User: The target is a DUF2958 domain-containing protein: METFELASLLVRQGSEEWPVSFERARLFVIQQYGTFSWYIELDGMQQEALLRRFAESLDIDVSVQAVTVGGKSLSGDGFFHPNPQKRAAAVRGQGELGGYH

The starting nanobody, numbered sequentially like the target, is: EVQLVESGGGLVQPGGSLRLSCAASGFTISDNIMSWVRQAPGKGLEWIGRILDSGGTYYNPSLKSLVTISRDNSKNTLYLQMNSLRAEDTATYYCATLVEDPETGRFRYYWGQGTTVTVSS

Modelled complex:
Amino acid sequence: METFELASLLVRQGSEEWPVSFERARLFVIQQYGTFSWYIELDGMQQEALLRRFAESLDIDVSVQAVTVGGKSLSGDGFFHPNPQKRAAAVRGQGELGGYH
Amino acid sequence: EVQLVESGGGLVQPGGSLRLSCAASGFTISDNIMSWVRQAPGKGLEWIGRILDSGGTYYNPSLKSLVTISRDNSKNTLYLQMNSLRAEDTATYYCATLVEDPETGRFRYYWGQGTTVTVSS
């Protein structure tokens, strides 16, 4: 498992986009038995309205653009999983992760 | 240790019904948002729905008439009831949640190994 600390994260859905405010964000890449998966964990989010929007939404498909602390740009599609009361969220990656290498 | 274990999958005929279970340990499901996701063979993940810590439920509109999410807090178990099953509902079904890791205090995304449902005549 490979882990990237994120410096920034942009979440998009349709024509809407949100720069995500977080205390800490990490992107995980898992490659096992010929499978590839990735996900993002977000802690200390202060955008309560964004978290509640996705908690109550009928559409949680998003695309993301992330920049790691080391300056690497990563992007992909996934599902947004919020926890508004805990000010936390995850993005469950779906498919390829652009910029990974 | 946080753990999610799905069960209840199997072979079912079209038009049939099936209830999947997700047994949780290491955290309290009623304090967290719980989700169901599926992956059909050769396809990407598809969100099914979620139950909020308040008990409110939200579903993928394409699946709303076919599924019901519930939980039994005394058994710490999440359920997915599926009705009127079709061949396209053949998939591996996963439960997922974002909960605090007691060792680090950080929120971690957990998902189970899945349970497979095959809808076939």
């Amino acid at each position: 498992m490979e882990t990237f600390e994120l410096a920034s994260l942009l979440v998009r859905q349709g024509s809407e986009e949100w720069p995500v405010s977080f205390e800490r964000a990490r992107l995980f890449v898992i490659q096992q038995y010929g499978t590839f998966s990735w996900y993002i964990e977000l802690d200390g989010m202060q955008q309560e309205a964004l978290l509640r929007r996705f908690a109550e939404s009928l559409d949680i498909d998003v695309s993301v653009q992330a920049v790691t602390v080391g300056g690497k740009s990563l992007s992909g599609d996934g599902f947004f999983h919020p926890n508004p009361q805990k000010r936390a969220a995850a993005v469950r990656g779906q498919g390829e992760l652009g910029g990974y290498h | 240790e946080v753990q999610l274990v799905e069960s209840g999958g199997g072979l079912v005929q079209p038009g049939g019904s099936l209830r999947l279970s997700c047994a949780a340990s290491g955290f309290t499901i009623s304090d967290n948002i719980m989700s169901w996701v599926r992956q059909a063979p050769g396809k990407g993940l598809e969100w099914i729905g979620r139950i909020l810590d308040s008990g409110g439920t939200y579903y993928n509109p394409s699946l709303k008439s076919l599924v019901t999410i519930s939980r039994d807090n005394s058994k710490n178990t999440l359920y997915l009831q599926m009705n009127s099953l079709r061949a396209e509902d053949t998939a591996t079904y996963y439960c997922a949640t974002l909960v605090e890791d007691p060792e680090t205090g950080r929120f971690r995304y957990y998902w189970g190994q899945g349970t497979t449902v095959t809808v076939s005549s």

All structures and binding outcomes here are predictions, not measurements. What happens with asparagine in place of the binder's Ile33 and leucine in place of its Arg106?

Expert: Predicted binding stays about the same, so the starting design remains the baseline. In CDR1, Asn33 turns a glancing contact into a hydrogen bond with the backbone of target Pro82. In CDR3, Leu106 gives up a salt bridge to target Asp43 but removes a positive charge near target Arg24 and Arg26. Gains and losses may cancel.

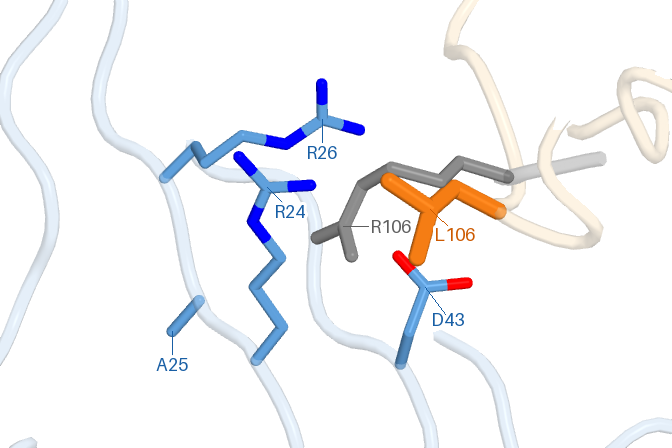
Leucine in place of Arg106 near target Arg24, Arg26 and Asp43, with the old side chain gray, the new orange and the target blue. Here and below, any dashes link polar atoms that lie close in one sampled model; the text counts only contacts that most of the models share.

User: What about aspartate in place of Tyr109?

Expert: The modelled interaction gets much weaker. This CDR3 tyrosine rests against target Tyr39, His81, Ala90 and Arg92, and a short, charged aspartate probably cannot cover that surface. The new complex is too uncertain to show contacts.

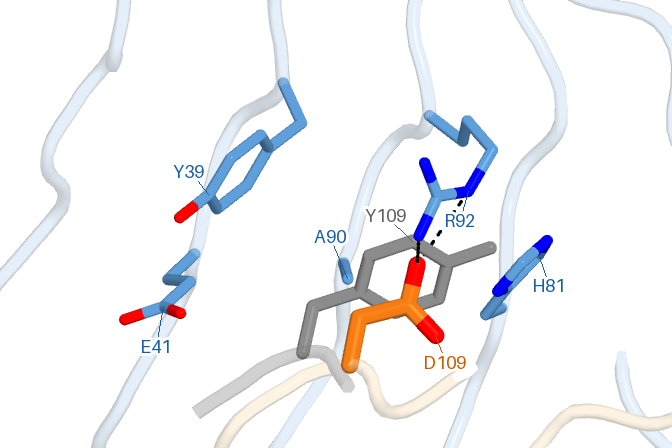
Aspartate in place of Tyr109, with target Tyr39, His81, Ala90 and Arg92.

User: Tyrosine in place of Asp31, with aspartate in place of Arg106?

Expert: The pair is computed to be neutral and is not kept. Tyr31 only grazes target Gln85, where Asp31 has no lasting contact. Asp106 forms salt bridges with target Arg24 and Arg26 but sits near target Asp43. This mixed patch seems to offer either charge both attraction and repulsion.

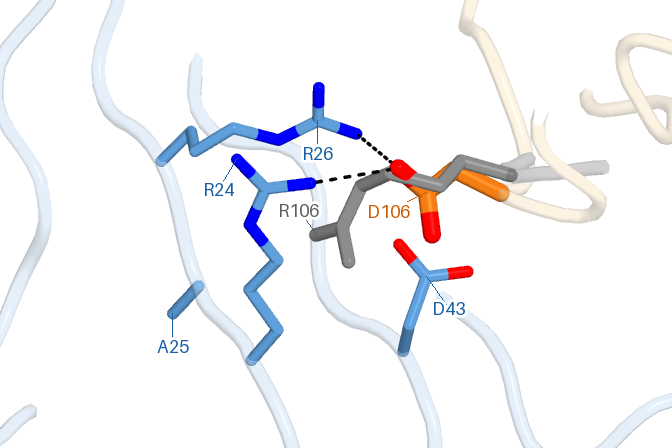
Aspartate in place of Arg106, beside target Arg24, Arg26 and Asp43.

User: And tyrosine in place of Arg108?

Expert: It is predicted to bind about as well, and the baseline stands. In CDR3, Arg108 forms a salt bridge with target Glu41 but lies near target Arg26, while tyrosine merely brushes both. Relief from repulsion may offset the lost bridge.

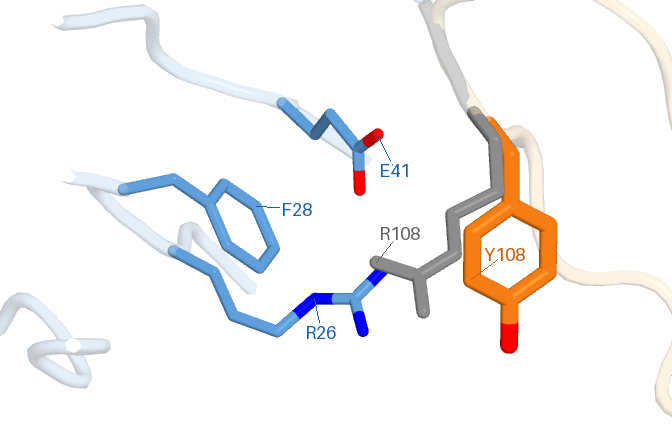
Tyrosine in place of Arg108, with target Arg26, Phe28 and Glu41.

User: Tryptophan in place of Leu52, plus aspartate in place of Arg108?

Expert: Together they are computed to be strongly unfavorable, leaving no reliable binding arrangement. Tryptophan may be too large where CDR2's Leu52 meets target Ala55, and aspartate may repel target Glu41, the arginine's partner. Either could be responsible.

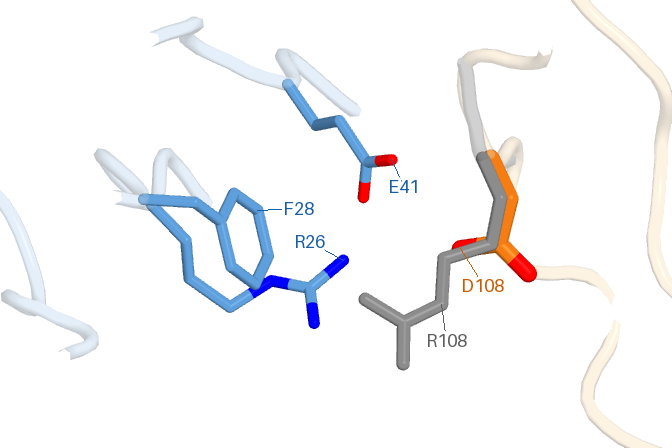
Aspartate in place of Arg108, near target Arg26, Phe28 and Glu41.

User: How does phenylalanine in place of Leu52 fare alone?

Expert: The design is predicted to bind worse. Leucine lies against Ala55 in a target helix, where a rigid ring may fit less easily, though the binder's placement is too doubtful to confirm that.

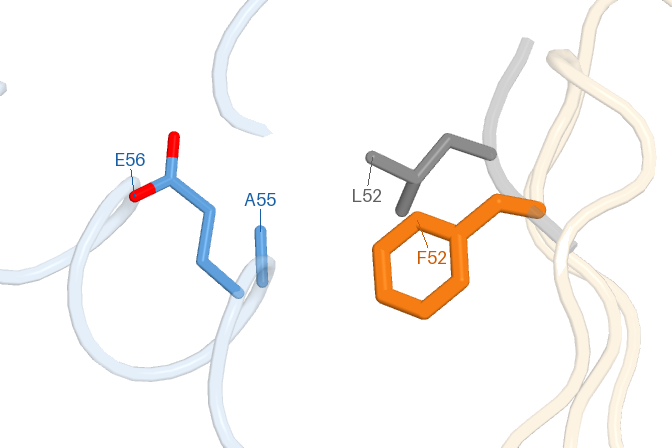
Phenylalanine in place of Leu52, beside target Ala55 and Glu56.

User: Valine in place of Ile29, with serine in place of Pro102?

Expert: The modelled interaction gets stronger, and this becomes the baseline. Neither position, in CDR1 and CDR3 respectively, keeps contact with the target before or after. Elsewhere, Leu98 loses its backbone hydrogen bond to target Asn83, and Arg106 its salt bridge to target Asp43. The contacts do not explain the gain.

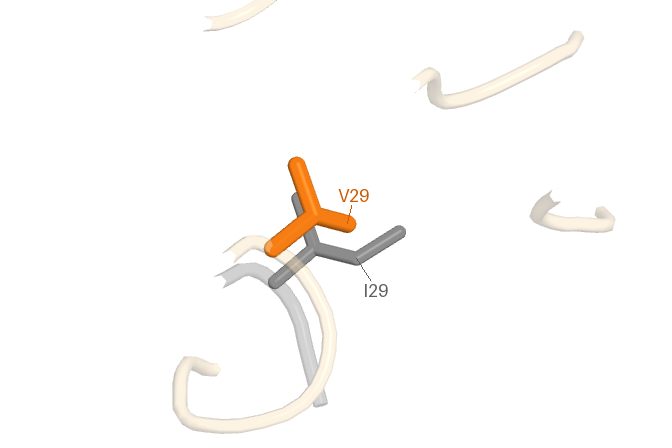
Valine in place of Ile29, with no target residue near enough to draw.

User: What does leucine in place of Tyr109 do?

Expert: It is computed to be unfavorable. Leucine still meets target His81, Ala90 and Arg92 but loses target Tyr39 and Glu41, while the binder's Trp111 loses target Ile30 and Tyr39. Hydrophobicity alone apparently cannot replace the ring's reach across these strands.

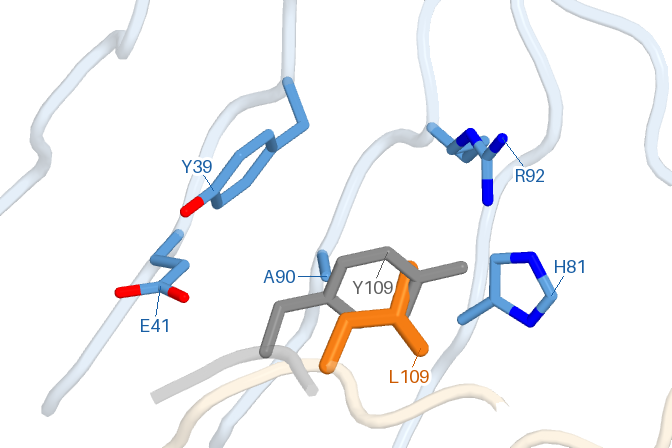
Leucine in place of Tyr109, with target Tyr39, Glu41 and His81.

User: Alanine in place of Val99?

Expert: Predicted binding hardly changes, so valine stays. Neither side chain at this CDR3 position steadily touches the target. The salt bridge from Arg106 to target Asp43 returns without evident benefit.

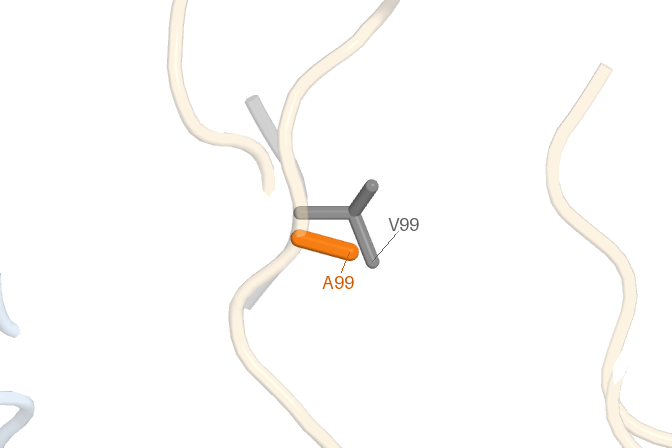
Alanine in place of Val99, with no target residue within drawing range.

User: And glutamate in place of Arg108?

Expert: The modelled interaction gets weaker. In this baseline, arginine only skims target Arg26 and Glu41, whereas glutamate presses against that Glu41. Since neutral tyrosine is tolerated here, adjacent negative charges are a likelier cause than the missing arginine.

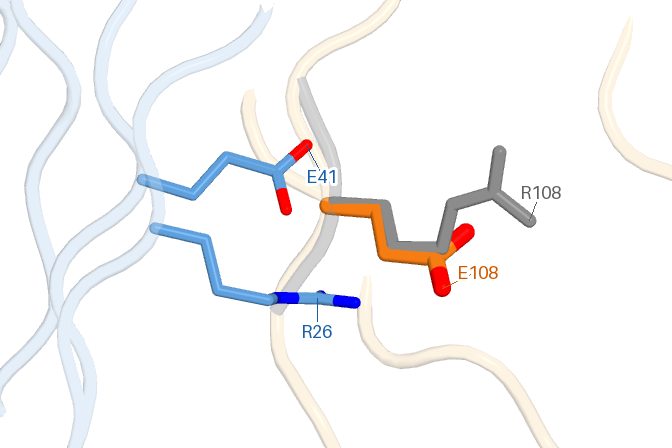
Glutamate in place of Arg108, near target Arg26 and Glu41.

User: Tyrosine in place of Asn32, together with lysine in place of Phe107?

Expert: This design is predicted to bind far worse, and its docking is uncertain. Asn32 in CDR1 has only slight contact with target Asn83, but Phe107 in CDR3 lies against target Lys86 and Ala88. Lysine would replace that ring with a like charge near target Lys86, a plausible cause, although Tyr32 may also contribute.

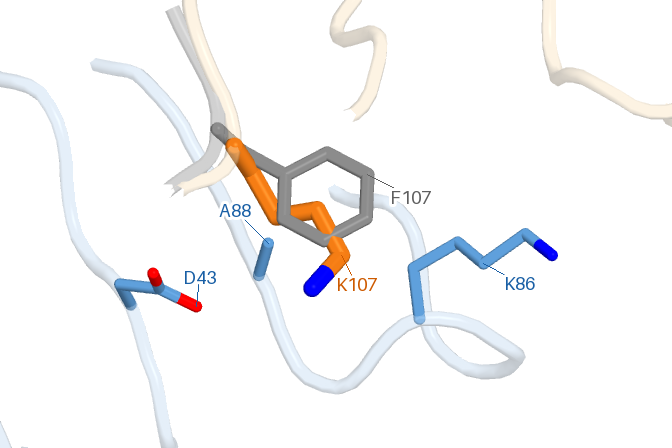
Lysine in place of Phe107, with target Asp43, Lys86 and Ala88.

User: Isoleucine in place of Tyr58 and phenylalanine in place of Leu98?

Expert: The combination is computed to be highly unfavorable, with no dependable complex. Tyr58 in CDR2 covers target Glu56 and Leu58, while Leu98 in CDR3 fits against target Ala88, Ala89 and Ala90. Lost coverage or crowding along that alanine stretch could each matter.

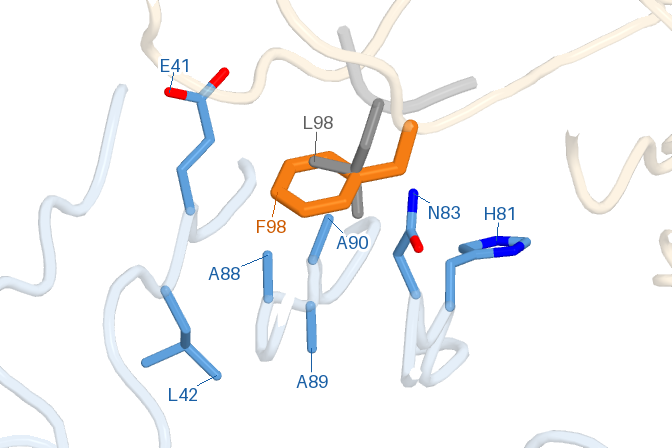
Phenylalanine in place of Leu98, beside target Ala88, Ala89 and Ala90.

User: What about leucine in place of both Tyr58 and Tyr109?

Expert: The modelled interaction gets far weaker, and the new contacts cannot be trusted. Leu109 alone costs less, which suggests that Tyr58's contact with target Glu56 and Leu58 also helps, at least once Tyr109 is gone.

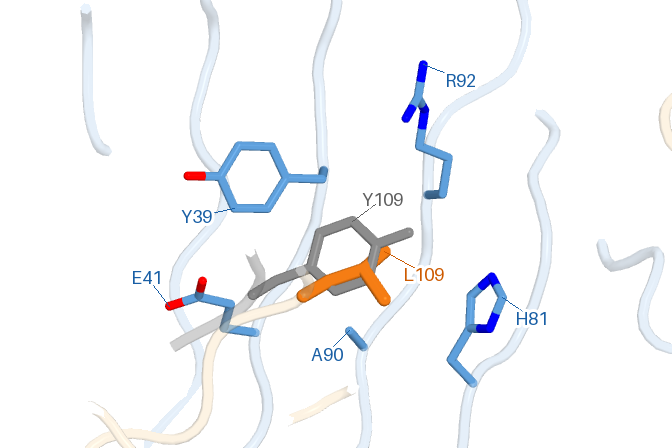
Leucine in place of Tyr109, near target Tyr39, His81 and Arg92.

User: Glutamine in place of Ser35?

Expert: The design is predicted to bind far better and becomes the baseline. Serine in CDR1 scarcely reaches target His81, while the longer glutamine both lies against it and hydrogen-bonds to it. Ile33 gains a backbone hydrogen bond to the same histidine, and framework Val37 and Pro61 meet target Phe79 and Leu58, respectively. The extra reach seems to seat this whole face more snugly.

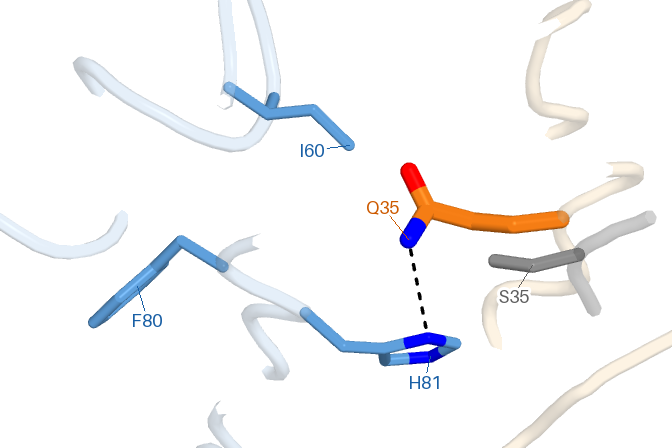
Glutamine in place of Ser35, with target Ile60, Phe80 and His81.

User: Serine in place of Gln35, with phenylalanine in place of Tyr109?

Expert: These swaps are computed to be very unfavorable. Phenylalanine keeps tyrosine's contacts, and serine hydrogen-bonds to target His81 without nestling against it. Ile33 loses its bond to that histidine, and Val37 and Leu45 lose target Phe79. This points toward the missing glutamine, though a role for tyrosine's hydroxyl is not excluded.

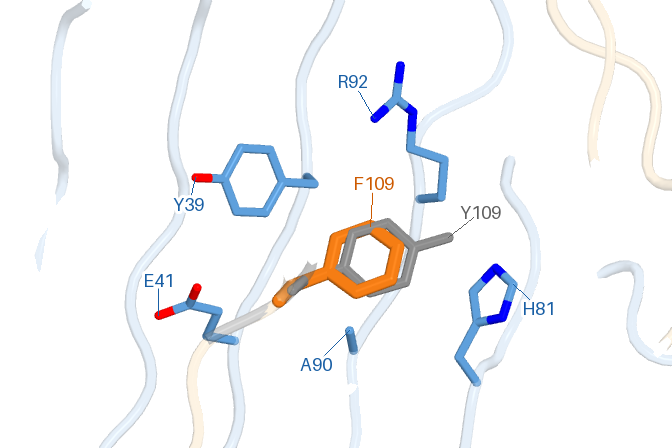
Phenylalanine in place of Tyr109, with target Tyr39, Glu41 and His81.

User: And leucine in place of Tyr109 with Gln35 present?

Expert: The modelled interaction gets much weaker. Leucine keeps the backbone hydrogen bond to target Glu41 but no longer packs against that residue or target Tyr39. Ile33's bond and Gln35's packing with target His81 also go, suggesting that the ring supports neighboring contacts.

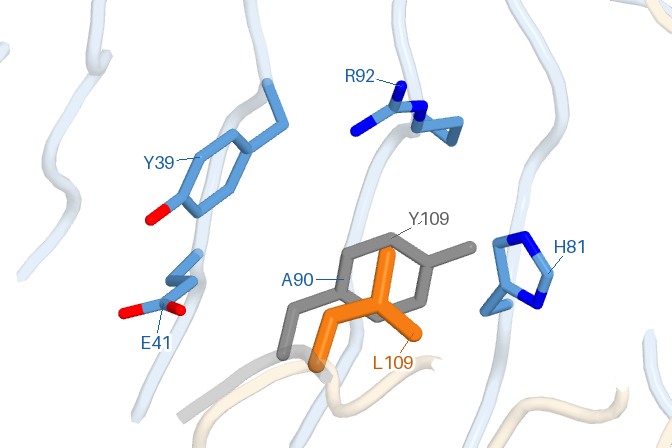
Leucine in place of Tyr109, among target Tyr39, Glu41, His81 and Arg92.

User: Asparagine in place of Asp53, plus tyrosine in place of Leu98?

Expert: It is predicted to bind much worse, with no clear placement on the target. Asp53 in CDR2 only grazes target Gln85, whereas Leu98 sits against target Ala88 and Ala89. Crowding by a ring at 98 would also fit the phenylalanine result, but neither ring is tested alone.

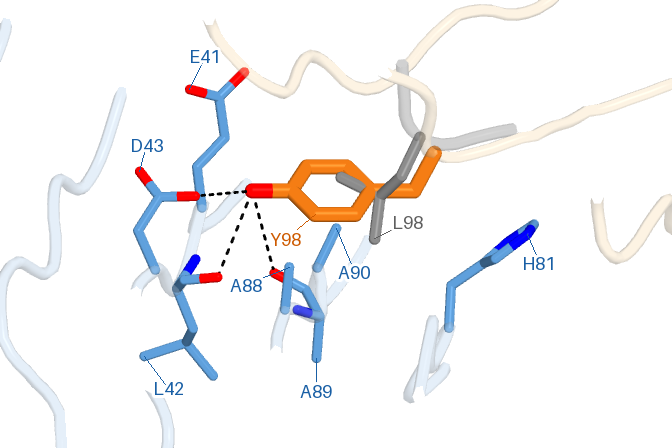
Tyrosine in place of Leu98, near target Ala88, Ala89 and Ala90.

User: Tyrosine in place of Ile33?

Expert: The swap is computed to be strongly unfavorable. Tyrosine retains the backbone hydrogen bond to target His81 and adds contact with target Ala55, Pro82 and Pro84. Those contacts do not account for the loss, and touching more surface need not mean fitting better.

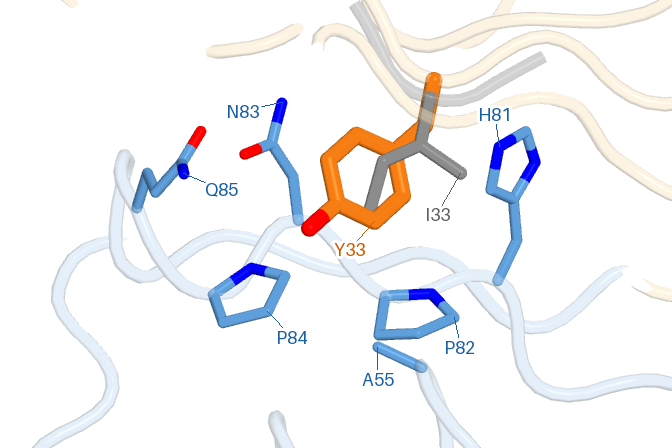
Tyrosine in place of Ile33, with target Ala55, His81, Pro82 and Pro84.

User: Glutamate in place of Asp53?

Expert: The modelled interaction is essentially unchanged, and aspartate stays. Glutamate keeps the charge and brushes target Asn83 as well as Gln85, apparently too lightly to matter.

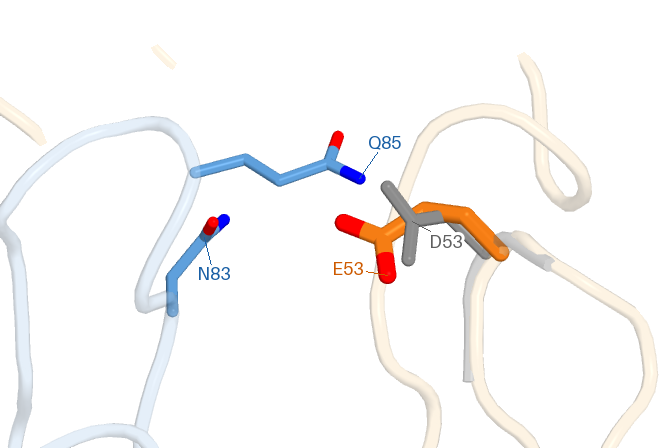
Glutamate in place of Asp53, beside target Asn83 and Gln85.

User: Which design is best overall?

Expert: The one carrying Val29, Gln35 and Ser102, predicted to bind far better than the start: EVQLVESGGGLVQPGGSLRLSCAASGFTVSDNIMQWVRQAPGKGLEWIGRILDSGGTYYNPSLKSLVTISRDNSKNTLYLQMNSLRAEDTATYYCATLVEDSETGRFRYYWGQGTTVTVSS

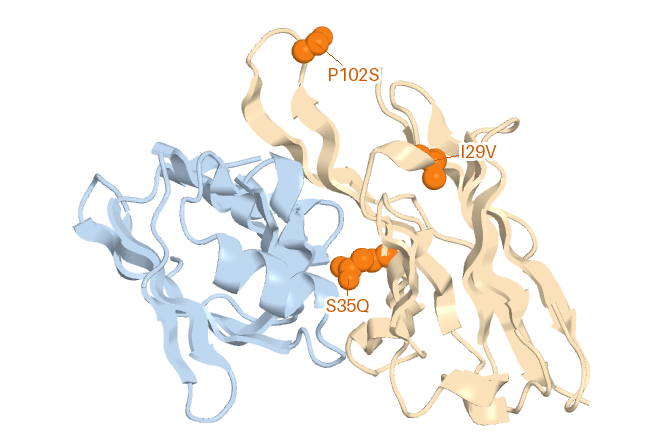
The whole final complex, with the target pale blue, the binder pale orange and the side chains that differ from the start as orange spheres.

User: What does this target want from a binder?

Expert: The predictions favor a close fit around target His81: glutamine at binder position 35 for reach and hydrogen bonding, and tyrosine at 109 to span target Tyr39, Glu41, Ala90 and Arg92. They also favor keeping Leu98 against the target's alanine stretch and aromatic residues at 58 and 107, though that evidence comes from paired swaps. Hydrophobic framework residues Val37, Leu45 and Trp47 cover target Phe79. Val29 and Ser102 help as a pair, for unclear reasons.

The predictions argue against leucine or aspartate at 109, negative charge at 108, tyrosine at 33, and aromatic rings at 52 and probably 98. Charge appears flexible at 106, where the target presents both signs.